The starting design is a 94-residue helical minibinder against a YjzC-like protein from Bacillaceae.

Target: MGNQQYEHATDEVVEESGAYTCEAGITKRLNKGDKFPSCPELEVATYWKHAEGHHHNSGEPVTESGTYIDEDGDEMELEEGATFPNCPKAGTPTQWRHAGN

Starting design: SKALARALRRAAEYIIHKQIVKNFKMFRKIVKKIKSKRKKKRFKKLIGKYLRMYHKLVRQAKKIKSRRQARRVLRKHRRLDRRLRRALRRFLRQ

The predicted pose of the binder on its target:
């Protein structure tokens, strides 16, 4: 289990409010509808990832396609437009986070 | 298979982004040592050029479907690393 990858480029629209970390290691809170900024320190285009601790509950809509891990370590690839499922093992509600390497 | 292609894409993206993160650390150290506003602006322009090239490789990595495509992207990545290193050496001698 590793850190999620940098998937959001400068000028892309933020689809989920939350804290994000850029390739320079700088973290900013961004709101849905914003555009991902350039690197605050170097003023160059960069990529951003969700900061540590970002989670999604079962039943929430998936707004970003990607690989996710639940509280039990179950890994799933979920597509934009789907719904975060219950735990595959227990069938009960769980939390999902963005997977990394 | 779809699983293999996804793994190759994620691995290639990880490798390239890991290097970009290392490059950002180095760039931040260099920019702090530059006293001239004009030289600092030139430095930011130089690194912006190379970062756009790295980011283009990330986009190519997102399209990997085979081991051959992965090898090609990573070869381009290694060549880009060498080009950046040479460009930085030239810049720092000025």
């Amino acid at each position: 289990m590793g850190n999620q990858q940098y998937e959001h480029a400068t000028d892309e629209v933020v689809e989920e409010s939350g804290a994000y970390t850029c390739e320079a290691g700088i973290t900013k809170r961004l709101n849905k509808g914003d555009k991902f900024p350039s690197c605050p320190e170097l003023e160059v285009a960069t990529y951003w990832k969700h900061a540590e601790g970002h989670h999604h509950n079962s039943g929430e809509p998936v707004t970003e396609s990607g690989t996710y891990i639940d509280e039990d370590g179950d890994e799933m690839e979920l597509e934009e437009g789907a719904t975060f499922p219950n735990c595959p093992k227990a069938g009960t509600p769980t939390q999902w986070r963005h997977a990394g390497n | 298979s779809k699983a293999l292609a996804r793994a190759l894409r994620r691995a290639a993206e990880y490798i390239i982004h890991k290097q970009i993160v290392k490059n950002f650390k180095m760039f931040r150290k260099i920019v702090k040592k530059i006293k001239s506003k004009r030289k600092k602006k030139r430095f930011k322009k130089l690194i912006g050029k190379y970062l756009r090239m790295y980011h283009k490789l990330v986009r190519q990595a997102k399209k990997i479907k085979s081991r051959r495509q992965a090898r090609r992207v990573l070869r381009k990545h290694r060549r880009l690393d060498r080009r950046l290193r040479r460009a930085l050496r030239r810049f720092l001698r000025q």

All structures and outcomes here come from computation, and none has been tested in the laboratory.

The binder meets a mostly looped surface of the target with helices 1 and 2. Its Phe24, Val31, Ile47 and Leu51 gather around the target's Leu42 and Val44. On one side, binder Arg28 and Lys44 form salt bridges with target Glu41 and Glu43. On the other, binder His17 and His55 hydrogen-bond to target Glu23, while His17 and Val21 rest against target Tyr6. Each design below is made from, and compared with, the template, meaning the best design so far.

## Position 32

What does K32R do on helix 1?

Prediction: The substitution is predicted to be advantageous. Binder Lys32 only grazes target Glu41, whereas arginine forms a salt bridge with it, probably because its broad guanidinium group reaches the carboxylate more easily. Binder Arg28 also gains contact with target Ile26. K32R is carried forward.

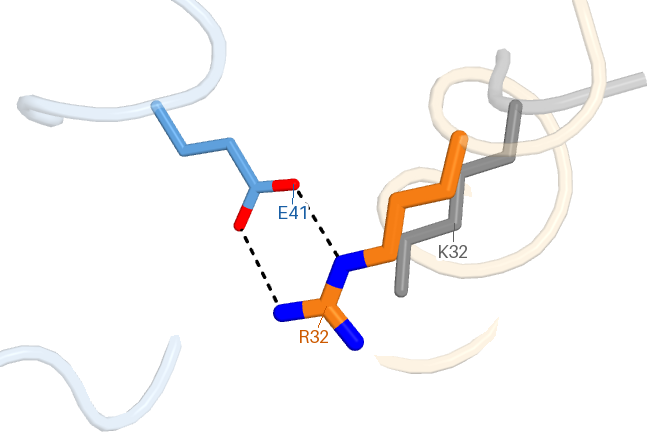
K32R is shown with target Glu41, the old side chain in gray, the new one in orange and the target in blue. These views use one predicted model apiece and draw its polar contacts as dashes; the description keeps to bonds found in a majority of the models.

## Position 17

How does H17Y, also on helix 1, compare?

Prediction: It is tolerated, with no real gain or loss. Either ring lies against target Tyr6, so tyrosine seems to do the same job as histidine. Small contacts shift elsewhere, and the template keeps His17.

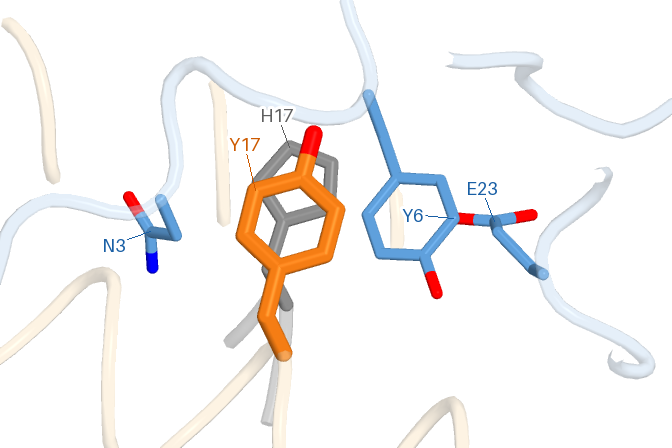
H17Y is shown with target Asn3, Tyr6 and Glu23.

## Along helix 1

What happens when R10Y, I20N, F24M and R28N are combined?

Prediction: This design comes out behind. Binder Tyr10 and Asn20 add hydrogen bonds to target Gln5 and Glu23, respectively, but binder His55 loses its own to Glu23. Met24 keeps most of the phenylalanine's contacts, missing target Thr46. The short Asn28 touches only target Leu42, giving up the salt bridge to Glu41 and the hydrogen bond to the backbone of Ala24. Those losses may outweigh the gains, though no single substitution can be blamed.

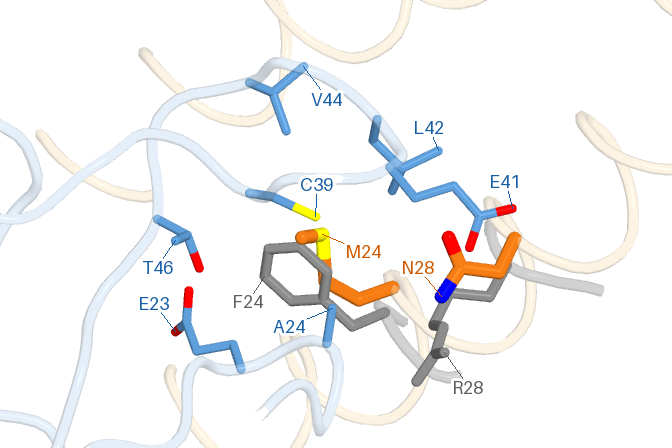
F24M and R28N are shown with target Glu23, Ala24, Glu41, Leu42 and Val44.

## Position 68

Does R68K on helix 3 make a difference?

Prediction: The design comes out level with the template. Neither side chain makes lasting contact with the target, and the positive charge is conserved. Arg68 stays.

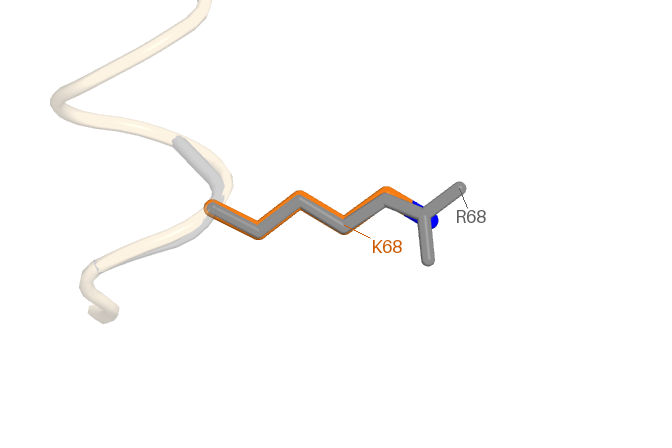
R68K is shown with the old binder laid onto the new pose and no target residue near enough to draw.

## Position 14

What is the effect of Y14L on helix 1?

Prediction: It is tolerated and leaves the design about where it was. Binder Tyr14 has no persistent partner on the target, and leucine merely brushes target Gln5, which suggests that this position lies outside the working interface. The template is unchanged.

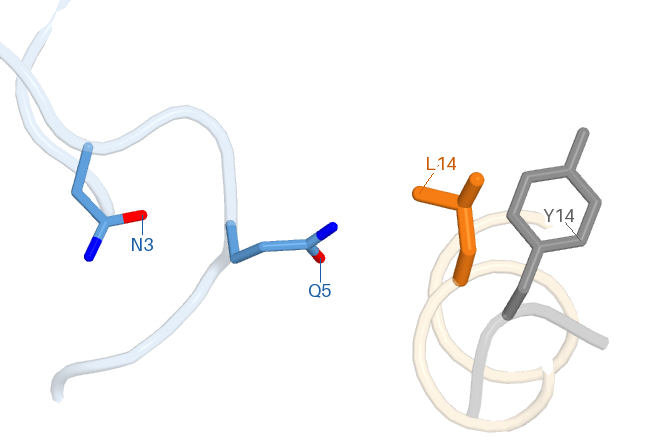
Y14L is shown with target Asn3 and Gln5.

## Position 55

How does the design fare with H55Y on helix 2?

Prediction: It comes out ahead. Like histidine, tyrosine hydrogen-bonds to target Glu23 and lies against target Tyr47. It also rests on Glu23, while giving up contact with target Thr46. The larger ring with its hydroxyl donor may fit this partly polar patch better.

Neighboring contacts rearrange too. Binder Phe27 settles against target Leu42, and His17 against Asn3 and Glu23, while binder Ile20, Val21 and Phe24 lose some packing. H55Y joins the template.

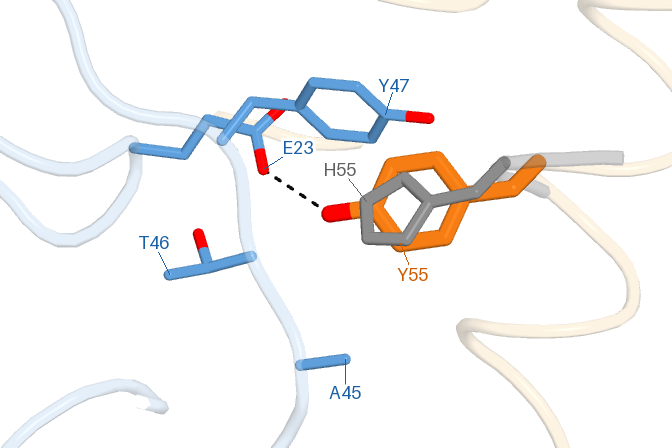
H55Y is shown with target Glu23, Ala45, Thr46 and Tyr47.

## Position 27

What follows from F27M on helix 1?

Prediction: The substitution is predicted to be severely damaging. Binder Phe27 sits against target Leu42, which methionine hardly reaches. Both are hydrophobic, so the breadth and rigidity of the ring probably matter, although this one weakened contact may not explain so large a drop. Phe27 is kept.

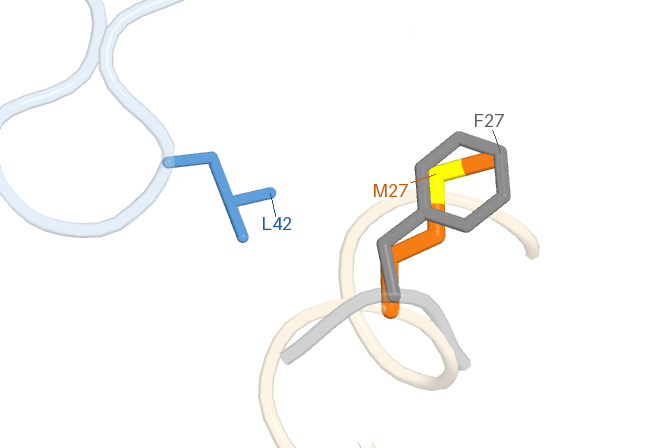
F27M is shown with target Leu42.

## Position 47

What does I47Y do on helix 2?

Prediction: This design falls far behind. Binder Ile47 nestles against target Leu42 and Val44, and with tyrosine the binder can no longer be placed reliably on the target. A long ring with a polar tip may be a poor match for this compact nonpolar spot. The isoleucine remains.

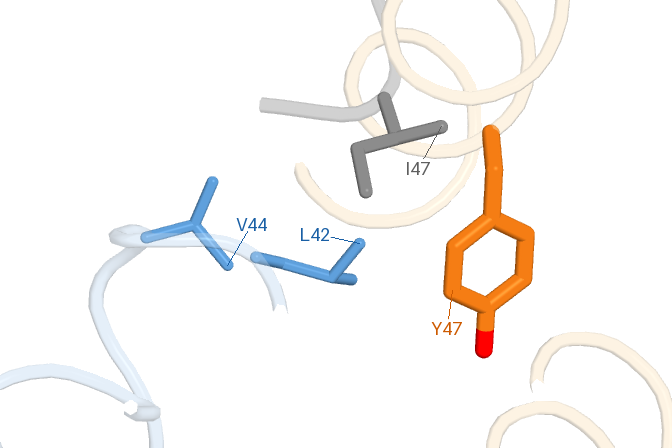
I47Y is shown with target Leu42 and Val44.

## Position 51

And L51W, one turn further along helix 2?

Prediction: It is predicted to be highly damaging. Binder Leu51 rests on target Val44, while the tryptophan design has no dependable binding arrangement to inspect. The bulky indole plausibly crowds the space where the two proteins meet. The template keeps leucine.

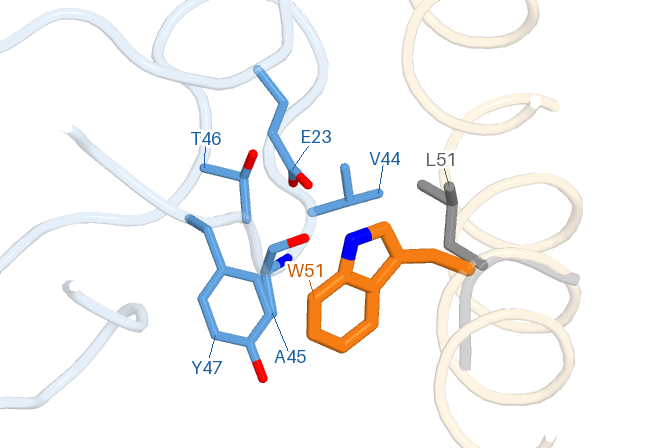
L51W, laid onto the earlier pose, is shown with target Glu23, Val44, Thr46 and Tyr47.

## Positions 17, 24, 28 and 44

How do H17L, F24A, R28N and K44I act together?

Prediction: The design comes out well behind, and its position on the target is uncertain. In the template, binder His17 hydrogen-bonds to target Glu23, Arg28 and Lys44 pair with target Glu41 and Glu43, and Phe24 covers the hydrophobic center. Leucine and isoleucine cannot supply those polar bonds, asparagine is short and uncharged, and alanine lacks the ring. Any of these could contribute, and none is carried forward.

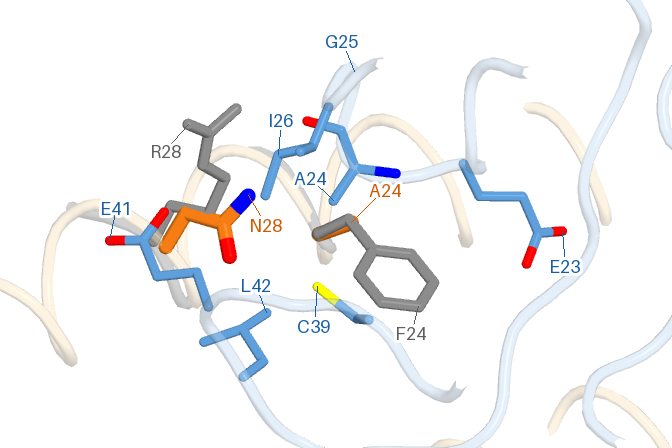
R28N and F24A, laid onto the earlier pose, are shown with target Glu23, Ala24, Ile26, Glu41 and Leu42.

## Positions 20, 47, 51 and 55

What comes of I20V, I47W, L51I and Y55W?

Prediction: Together they are predicted to be very damaging. No trustworthy complex emerges. Binder Ile20 only skims target Glu23, but Ile47 and Leu51 meet target Val44, and Tyr55 hydrogen-bonds to Glu23. The tryptophans may overfill this face of helix 2, in keeping with I47Y and L51W, though the effects cannot be separated. The template stands.

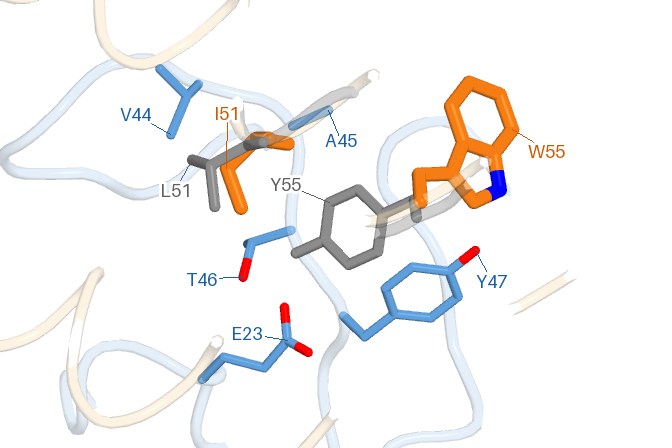
Y55W and L51I, laid onto the earlier pose, are shown with target Glu23, Val44, Thr46 and Tyr47.

## Position 21

What is the result of V21A on helix 1?

Prediction: The design comes out behind by a wide margin. Binder Val21 makes only glancing contact with target Glu23, and alanine is similarly faint against Glu23 and Tyr6. Nearby contacts are both gained and lost, with binder His17 leaving target Asn3 and Glu23 for Tyr47. The contacts do not account for the size of the effect, though alanine may leave this edge underfilled. Val21 is retained.

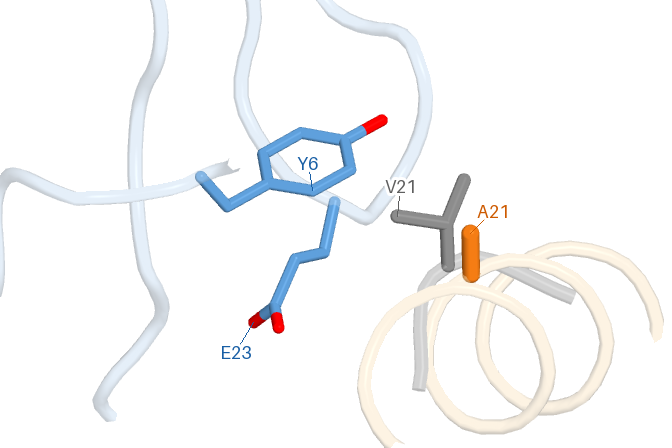
V21A is shown with target Tyr6 and Glu23, the old binder laid onto the new pose.

## Positions 11, 17, 21 and 28

What happens with A11S, H17R, V21L and R28Q on helix 1?

Prediction: The combination is predicted to be advantageous. Binder Leu21 lies against target Tyr6 and Glu23, filling space that valine scarcely reaches. Gln28 keeps the hydrogen bond to the backbone of target Ala24 and exchanges the salt bridge with Glu41 for a hydrogen bond, while losing contact with Ile26.

Binder Arg17 gives up the histidine's bond to target Glu23 and only brushes Gln5 and Tyr6, and position 11 stays clear of the target. Fuller packing at position 21 would fit the V21A result, but no substitution is isolated here. All four enter the template.

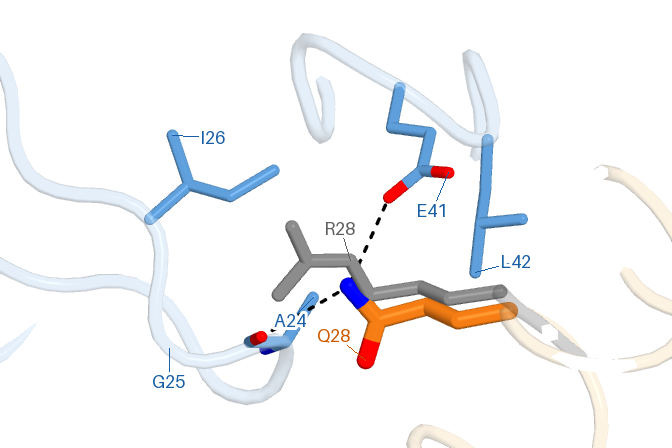
R28Q is shown with target Ala24, Gly25, Ile26, Glu41 and Leu42.

## Positions 24, 28, 44 and 47

How does a design with F24Y, Q28E, K44D and I47V compare?

Prediction: It lands far behind the template. Its placement is unreliable, so any explanation rests on the old contacts. Binder Gln28 and Lys44 bond to target Glu41 and Glu43, and acids in their place would be expected to repel those glutamates. Tyr24 also brings a hydroxyl to the hydrophobic center, and Val47 offers less surface to target Leu42 and Val44. The set is not adopted.

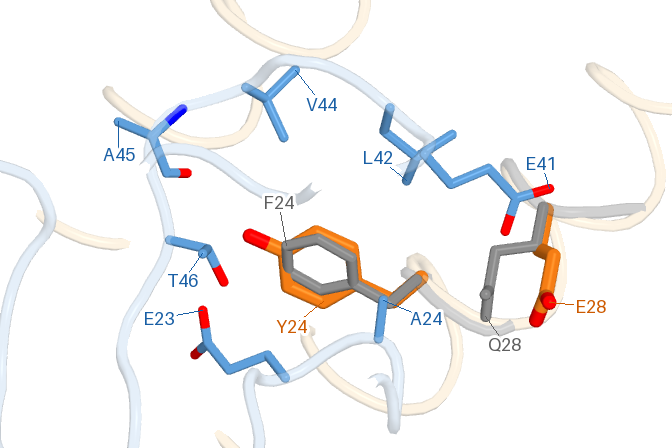
F24Y and Q28E, laid onto the earlier pose, are shown with target Glu23, Ala24, Glu41, Leu42 and Val44.

## A charge at position 51

What does L51E do on helix 2?

Prediction: The substitution is predicted to be damaging. The contact between binder Leu51 and target Val44 disappears, and glutamate finds no lasting partner. Taken with L51W, this suggests that the position needs a nonpolar side chain of moderate size. Leu51 stays.

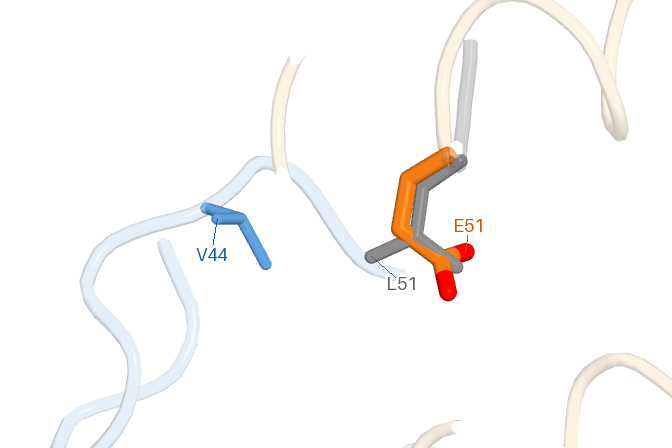
L51E is shown with target Val44.

## A charge at position 17

What about reversing a charge on helix 1 with R17E?

Prediction: The reversal is tolerated, with little change either way. Binder Arg17 lightly touches target Gln5 and Tyr6, and glutamate lightly touches Asn3. As with H17Y, the design seems indifferent to this peripheral side chain. The template keeps Arg17.

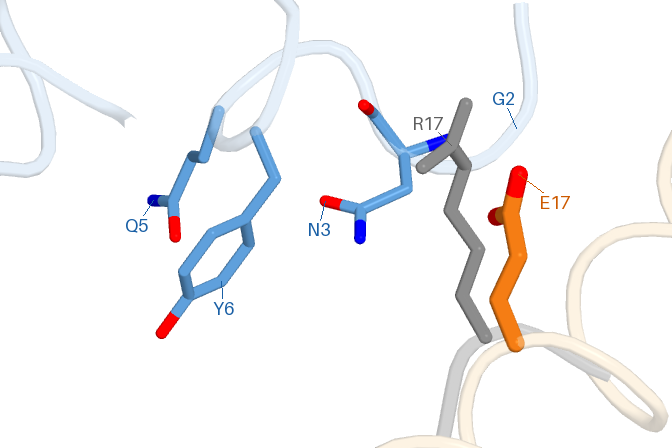
R17E is shown with target Gly2, Asn3, Gln5 and Tyr6.

## Positions 20, 21, 24 and 51

What is the combined effect of I20V, L21I, F24H and L51M?

Prediction: This design comes out a long way behind. Binder Val20 grazes target Glu23 much as isoleucine does, but Ile21 keeps only Tyr6 and loses Glu23. The smaller, more polar His24 no longer reaches target Val44 or Thr46, and Met51 makes only slight contact with Val44. Thinner coverage of that valine is a plausible cause, though each substitution's share is unknown. None is kept.

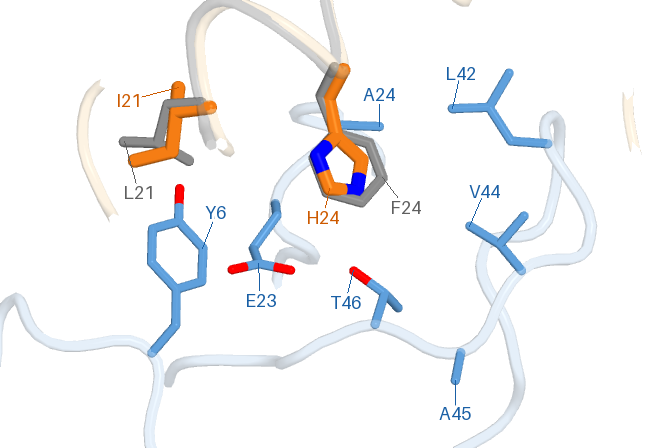
F24H and L21I are shown with target Tyr6, Glu23, Ala24, Leu42, Val44 and Thr46.

## Positions 11, 28, 32 and 68

How do S11A, Q28R, R32K and R68K fare together?

Prediction: They are predicted to be damaging. Binder Arg28 regains its salt bridge with target Glu41 and its contact with Ile26, but Lys32 loses the bridge that Arg32 makes to the same glutamate. Binder Phe24 also slips off target Thr46. Positions 11 and 68 remain away from the target. R32K is a likely contributor, since the opposite substitution helps on its own. The template is retained.

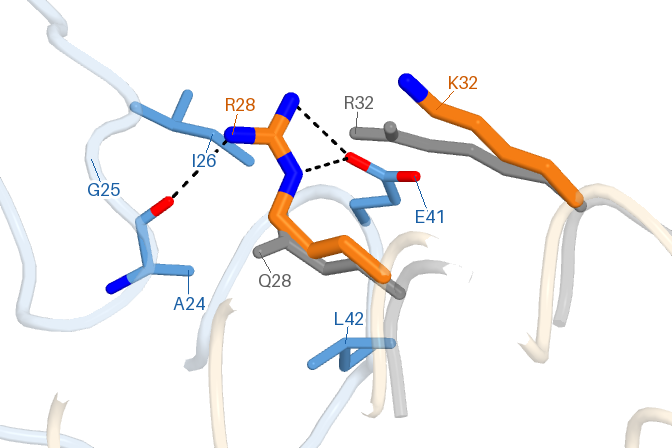
Q28R and R32K are shown with target Ala24, Gly25, Ile26, Glu41 and Leu42.

## What the target asks of a binder

The best design carries A11S, H17R, V21L, R28Q, K32R and H55Y. It comes out far ahead of the starting design in the prediction, and its interface is modelled with confidence.

Final design: SKALARALRRSAEYIIRKQILKNFKMFQKIVRKIKSKRKKKRFKKLIGKYLRMYYKLVRQAKKIKSRRQARRVLRKHRRLDRRLRRALRRFLRQ

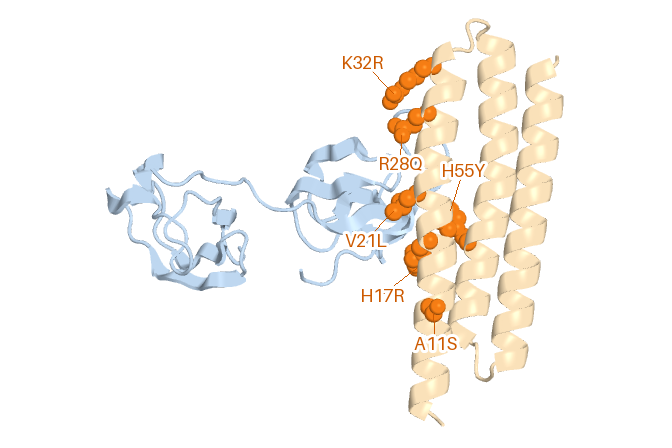
The final complex is shown with the target in pale blue, the binder in pale orange and the side chains that differ from the start as orange spheres.

The predictions favor a closely fitted hydrophobic cluster around target Leu42 and Val44: phenylalanines at binder positions 24 and 27, with aliphatic Val31, Ile47 and Leu51 alongside. Toward target Glu23, they favor Tyr55, which combines a hydrogen bond with ring contact to target Tyr47, and a side chain larger than alanine at position 21, where leucine reaches both Glu23 and Tyr6.

At the acidic rim, the favored arrangement pairs binder Arg32 with target Glu41 and Lys44 with Glu43. A long hydrogen-bond donor at position 28, glutamine or arginine, reaches both Glu41 and the backbone of target Ala24. The evidence for positions 24, 28 and 44 comes from contacts and combined substitutions, and Val31 is never varied. Binder positions 14, 17 and 68 accept the single substitutions tried.

The predictions argue against tyrosine at binder position 47, tryptophan or glutamate at 51, methionine at 27 and alanine at 21. Less directly, they discourage weakening the ring contacts at 24, shortening 28 to asparagine, or placing acids opposite the target's Glu41 and Glu43.